Client: Which surface of the target does the binder cover?

Consultant: A mostly helical face of an F-BAR domain-containing protein from Gongylonema pulchrum, where hydrophobic side chains lie among arginines and histidines. Structures and effects on binding are all computed here, judged from how a model rates the interface, and none is measured.

Client: Here is the target: MLNYVTRRVQLELEHAKRVQNLANQSKVAISEHYLPLKDVFESSFENDIAFCEHTQEAVKHIQDRFIKSLETRREEHERQRRALKNEWLRVTKQVKDTQQELQRARSLLGSRDDGYRKAQEISIRTESTGPAVGSELVRRRKELERRRRNEEEALNKKR

And the starting minibinder, our first template: SEVTKEDIENAETEEELIDIIIDFAEQVLLYALRNGKLVENLEIFEEILKILDDPGDIEDAKEFLKEVYDKIFN

Here is the predicted structure of the unmutated complex.
């Protein structure tokens, strides 16, 4: 859509320029020849020139401000989506790594009394870094998943 | 894939609303191009840019977009 609109606006600018050139050429041509009602024709060409100048100014404003701002905002939006995806991947890996540490600790706990001492040490370390941190990571992952679903729904509506 | 009033009403997050504003802006510009109304709608384009830059309260932004919809398409 924006690509078509950008090209269409450029065509409007080119059209206004071509009409202006034609009106200028016609004004010169009429000044070189004797013609009844010369003033009426000159006034008409001058009106066309003024209208085309005004149209060119408006079209350039739309190109330089409106279309440019839409392109910039779309690019910024896409960068935000990519950053959100990368953060989700990073947090998901941390959750997976934490779960693997817990699984290894549980395997060690299945051993004899030495396993009890090692598991207690691992549990103390996990409790100081894992349970609270793990809960926060799960909460963060759920929030990022919600945002990703919202982005995918918005993308699907565009399609 | 034209933006409808239902699409505007159903936006729940600022992220969704920004997507809708971008699509709506393109739709309004295309309408103005097809109907030769670029110059007469310059103020509406500026207002859309303001909301795109900072939507503010989501429900206020939705109400504004629905008002523009009615002005342009109704």
């Amino acid at each position: 859509m924006l690509n078509y609109v950008t090209r269409r606006v450029q065509l409007e600018l080119e059209h206004a320029k071509r009409v202006q050139n034609l009106a200028n050429q016609s004004k010169v041509a009429i000044s070189e020849h004797y013609l009844p009602l010369k003033d009426v024709f000159e006034s008409s060409f001058e009106n066309d020139i003024a209208f085309c100048e005004h149209t060119q100014e408006a079209v350039k404003h739309i190109q330089d401000r409106f279309i440019k701002s839409l392109e910039t905002r779309r690019e910024e939006h896409e960068r935000q989506r990519r950053a959100l995806k990368n953060e989700w991947l990073r947090v998901t890996k941390q959750v997976k790594d934490t779960q693997q540490e817990l699984q290894r600790a549980r395997s060690l706990l299945g051993s004899r009394d030495d396993g009890y001492r090692k598991a207690q040490e691992i549990s103390i370390r996990t409790e100081s870094t894992g349970p609270a941190v793990g809960s926060e990571l799960v909460r963060r992952r759920k929030e990022l998943e919600r945002r990703r679903r919202n982005e995918e729904e918005a993308l699907n509506k565009k399609r | 894939s034209e933006v409808t009033k239902e699409d505007i009403e159903n936006a729940e997050t600022e992220e969704e609303l920004i997507d809708i504003i971008i699509d709506f802006a393109e739709q309004v510009l295309l309408y103005a191009l097809r109907n030769g109304k670029l110059v007469e709608n310059l103020e509406i384009f500026e207002e859309i840019l303001k909301i795109l830059d900072d939507p503010g309260d989501i429900e206020d932004a939705k109400e504004f977009l629905k008002e523009v919809y009615d002005k342009i398409f109704n």

What happens with the binder substitutions S1->A, E26->K and L52->M?

Consultant: This candidate scores below the template, with no reliable pose. S1 grazed target K158, L52 in helix 3 touched target R73, and E26 in helix 2 formed a salt bridge with target R74. Lysine might repel that arginine, but the substitutions are not tested separately.

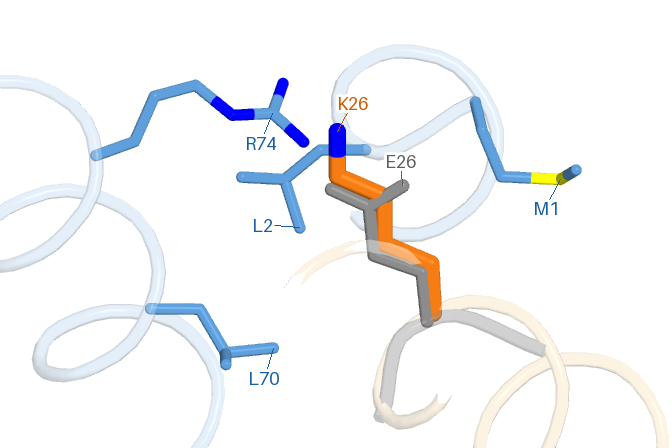
E26->K laid onto the earlier pose near target M1, L2, L70 and R74, with the old side chain gray, the new orange and target residues blue. Only one of the repeated predictions is pictured each time, with dashes for its possible hydrogen bonds; the description keeps to bonds found in a majority of the models.

Client: And A25->K, in helix 2?

Consultant: Predicted affinity is lower, and the placement becomes uncertain. Alanine sat against target F66 and L70, a greasy spot that probably suits a long, charged side chain poorly.

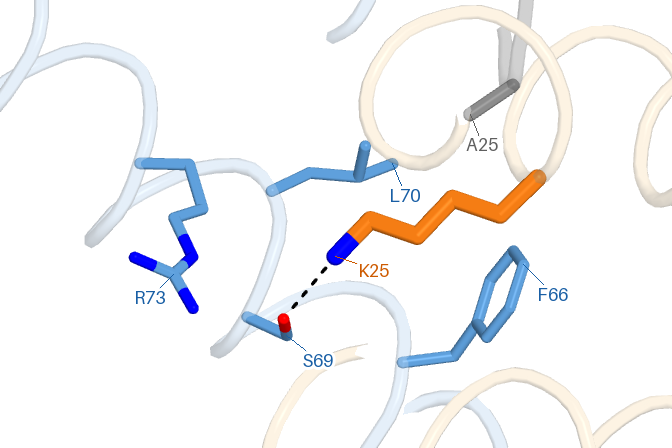
A25->K with target F66, S69, L70 and R73.

Client: What about E15->T, earlier in that helix?

Consultant: It scores about level, so the template stays. Glutamate touched target H77 near the like-charged E151. Threonine removes that charge, touches target H77 and R81, and adds a backbone hydrogen bond to H77, without evident benefit.

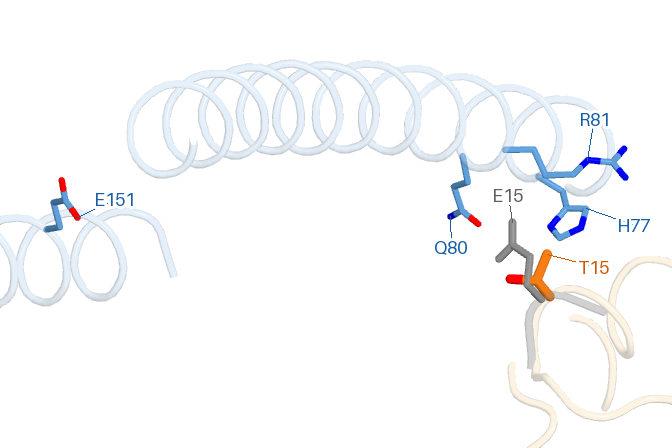
E15->T with target H77, Q80, R81 and E151.

Client: Suppose E15->D comes with I48->H and D53->E in helix 3?

Consultant: That scores above the template and replaces it. D15 remains near target H77 and E151, H48 touches target F66 as isoleucine did, and the longer E53 newly brushes target R65 and S69. Binder L52 also gains target S69 and L70. No single substitution can take the credit.

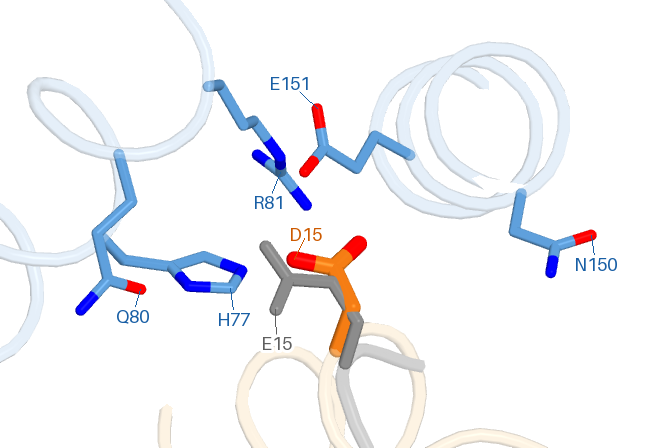
E15->D with target H77, Q80, R81, N150 and E151.

Client: How do E16->V and I22->T fare, both in helix 2?

Consultant: Predicted affinity drops. Position 16 loses target N150, while position 22, which lay against target R73 and R74, keeps only R74. Smaller, polar threonine may cover the arginines' hydrocarbon stems less well, though either substitution could be responsible.

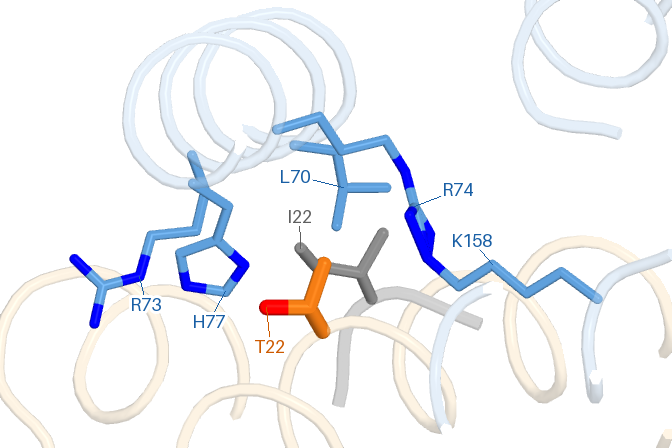
I22->T with target L70, R73, R74, H77 and K158.

Client: What does L42->F do in helix 3?

Consultant: Predicted affinity is higher, making this the template. Leucine touched target A58 and I62; phenylalanine meets A58 and H61, and binder I22 gains target L70. The ring may fit well beside the histidine, although salt bridges to target K158 and R65 disappear.

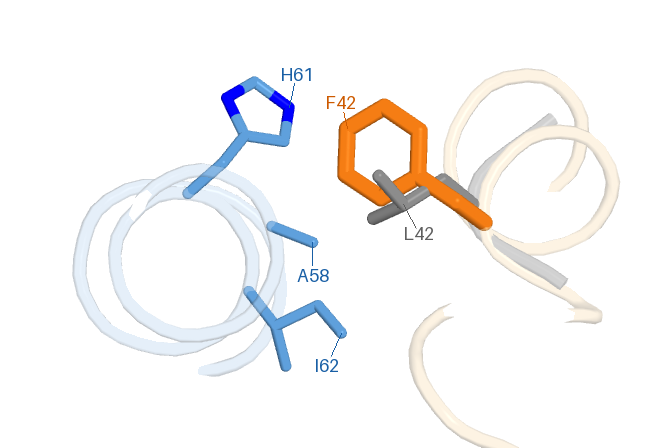
L42->F with target A58, H61 and I62.

Client: And E43->P with E46->D, in the same helix?

Consultant: The pair scores below the template. Position 43 has no lasting target contact either way, while the shorter D46 loses glutamate's hydrogen bond to target H61. Proline may also disturb the helix, so the cause is unresolved.

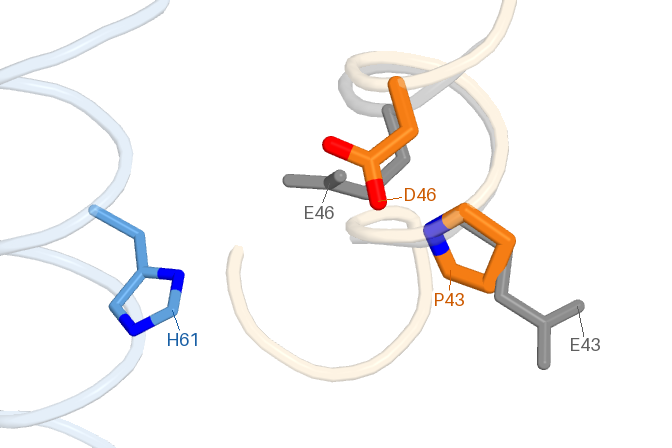
E46->D and E43->P with target H61.

Client: What if E46->D accompanies F42->W and, in the preceding loop, V39->A?

Consultant: Predicted affinity is far lower. Valine rested on target T55, which alanine only skims. W42 still meets target A58 and H61, and D46 keeps the hydrogen bond to H61. Lost loop packing or tryptophan's bulk might matter, but the contacts hardly explain so large a fall.

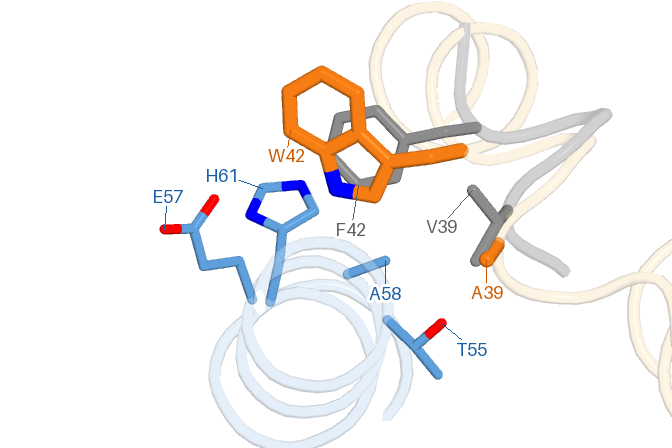
F42->W and V39->A with target T55, E57, A58 and H61.

Client: How about I22->V alone?

Consultant: It scores below the template. Valine retains target R73 and R74 but loses L70, suggesting that isoleucine's extra carbon supplies useful reach.

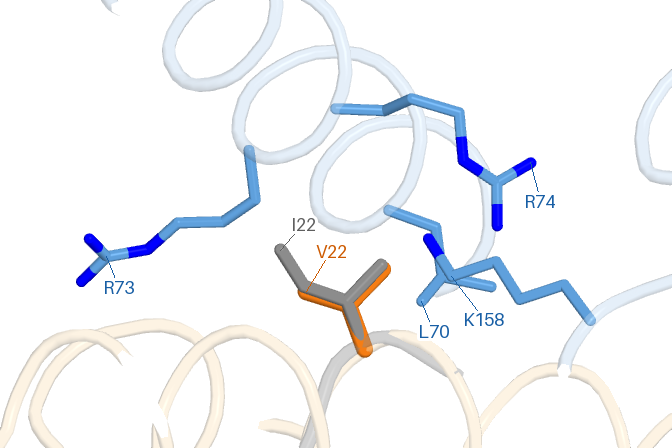
I22->V, with the old binder laid onto the new pose, near target L70, R73, R74 and K158.

Client: What comes of D19->N and L30->F in helix 2, plus L52->Y?

Consultant: This candidate scores far below the template and has no dependable pose. D19 paired with target R81, L30 covered target M1, Y4 and V5, and L52 lay against target S69, L70 and R73. Asparagine gives up the charge and the rings could crowd their sites, but these effects cannot be separated.

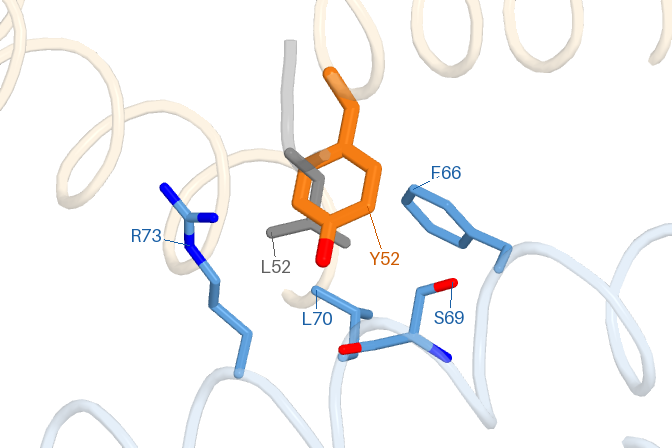
L52->Y with target F66, S69, L70 and R73.

Client: And L29->M, in helix 2?

Consultant: Predicted affinity falls sharply, and the model cannot place the binder with confidence. Leucine nestled among target V5, I62, F66 and I67. Methionine is hydrophobic too, so the branched shape probably matters.

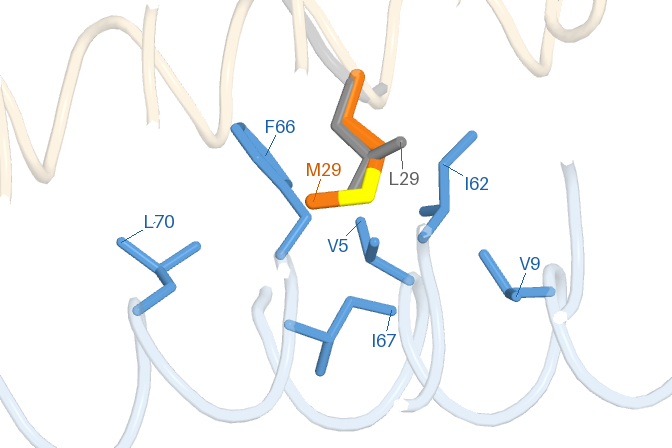
L29->M laid onto the earlier pose near target V5, V9, I62, F66, I67 and L70.

Client: What does I22->P give?

Consultant: Lower predicted affinity. Of target L70, R73 and R74, proline keeps only R73. Like threonine and valine, it has less reach than isoleucine, and it may also strain helix 2.

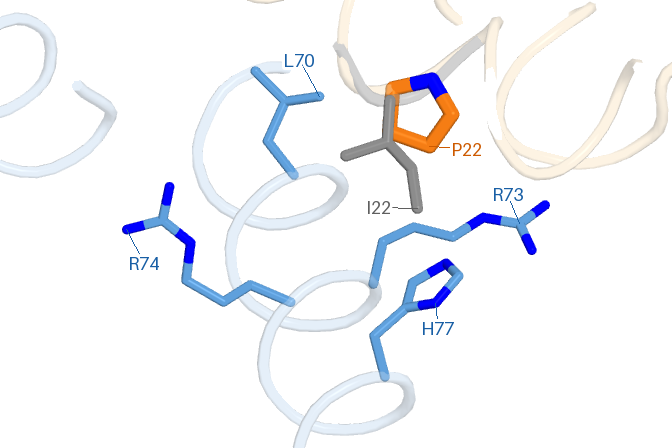
I22->P with target L70, R73, R74 and H77.

Client: How does V39->P do with E53->K?

Consultant: It scores far below the template, leaving no trustworthy pose. V39 touched target T55, and E53 had come to form a salt bridge with target R65. Charge reversal could repel that arginine, and proline could reshape the loop; either might be the cause.

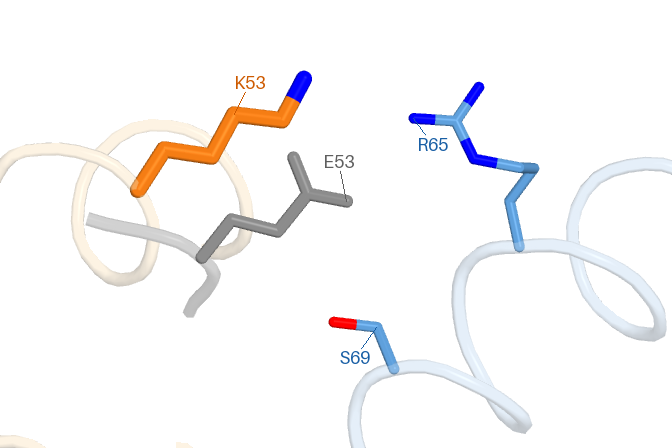
E53->K laid onto the earlier pose near target R65 and S69.

Client: And F45->I, in helix 3?

Consultant: Predicted affinity is much lower. Phenylalanine spanned target I62 and F66, whereas isoleucine reaches only F66. Binder L29 and L33 also lose target I67 and V5, respectively, so the ring seems to support the surrounding hydrophobic cluster.

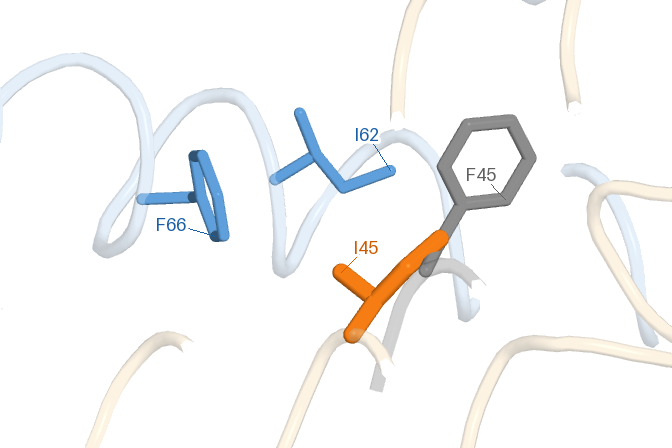
F45->I with target I62 and F66.

Client: What about F45->W together with A25->Y?

Consultant: Together they score below the template. W45 retains target I62 and F66, and Y25 touches target L70 as well as F66. However, binder E53 loses its salt bridge to target R65, and L33 its backbone hydrogen bond to target R8. The added bulk may shift the binder.

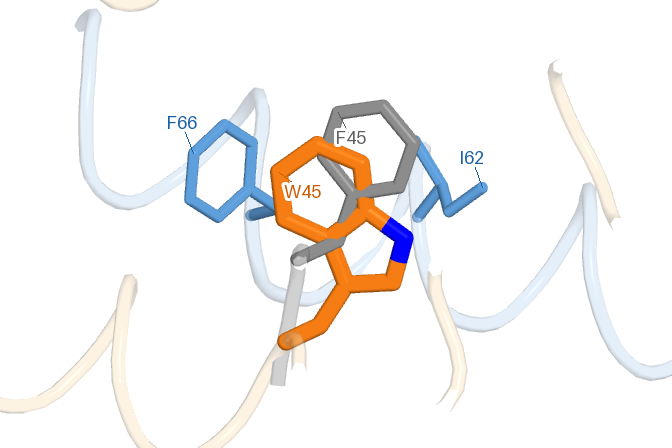
F45->W with target I62 and F66.

Client: Suppose we combine E26->Q and E46->D?

Consultant: Predicted affinity is essentially unchanged, and the template stays. Q26 trades the salt bridge with target R74 for a hydrogen bond to the backbone of target L2, which its amide can donate. D46 still bonds to target H61. Neither glutamate looks indispensable, though opposing effects could cancel.

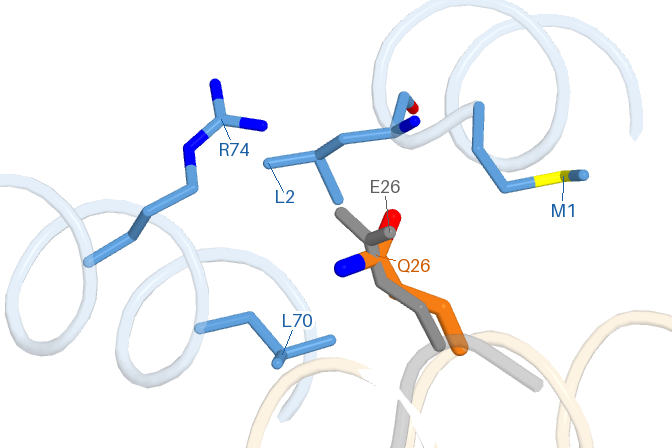
E26->Q with target M1, L2, L70 and R74.

Client: And E26->Q with F64->I, in helix 4?

Consultant: This candidate scores above the template and takes its place. Q26 again gives up target R74, bonding to the backbone of target L2 and touching M1. Position 64 has no persistent target contact before or after, so any effect is presumably indirect. Binder E53 and P55 gain contact with target R73, but neither substitution is isolated.

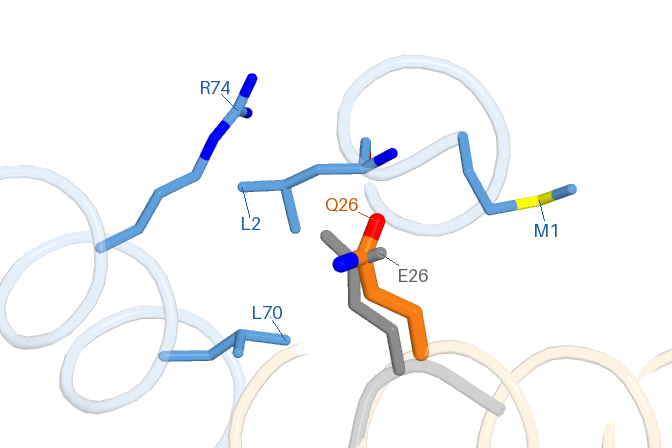
E26->Q with target M1, L2, L70 and R74.

Client: What does F42->V do?

Consultant: It scores roughly even, so phenylalanine stays. The ring touched target A58, H61 and I62, while valine keeps only A58. The contacts do not explain this tolerance, which cautions against calling the ring essential.

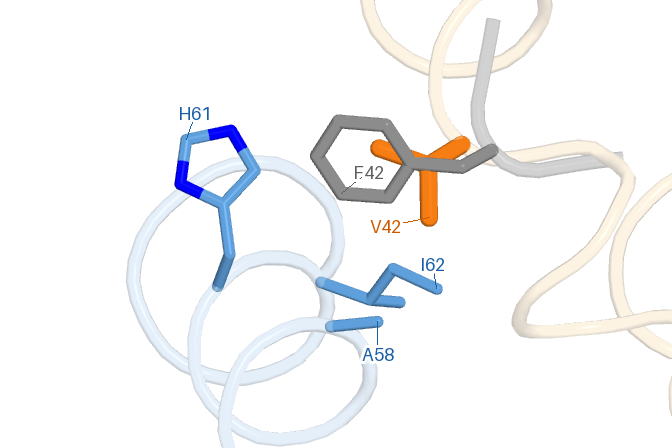
F42->V with target A58, H61 and I62.

Client: Which design is best overall?

Consultant: The one carrying E15->D, E26->Q, L42->F, I48->H, D53->E and F64->I. It scores far above the start, with a confidently predicted interface: SEVTKEDIENAETEDELIDIIIDFAQQVLLYALRNGKLVENFEIFEEHLKILEDPGDIEDAKEILKEVYDKIFN

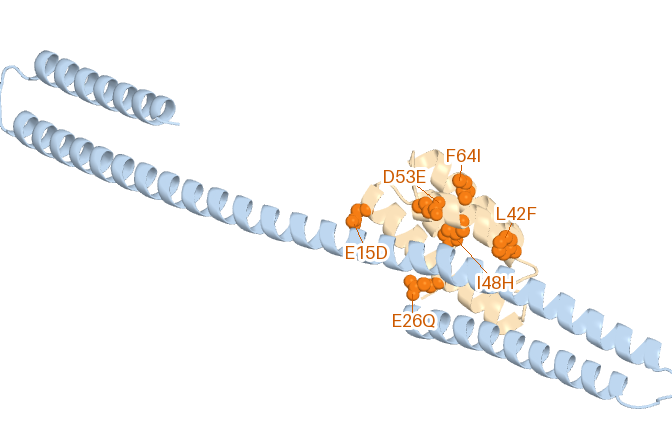
The final complex, target pale blue and binder pale orange, with side chains that differ from the start as orange spheres.

Client: So what does this target want from a binder?

Consultant: The predictions favor closely fitted hydrophobic side chains over target V5, I62, F66, I67 and L70. On the binder, that means leucine at 29, phenylalanine at 45, isoleucine at 22 and probably a small alanine at 25. At 42, facing target A58 and H61, phenylalanine scores above leucine, though valine is tolerated.

Around that core, the best design sets binder D15 and D19 against target R81, E53 against target R65, E46 against target H61 and Q26 against the backbone of target L2. The evidence for these polar choices is less direct, coming mostly from combined substitutions.

The predictions argue against shrinking binder positions 22 or 45, methionine at 29 and lysine at 25. More tentatively, they discourage lysines facing the target's arginines, prolines in or just before helix 3, and bulkier rings within the interface.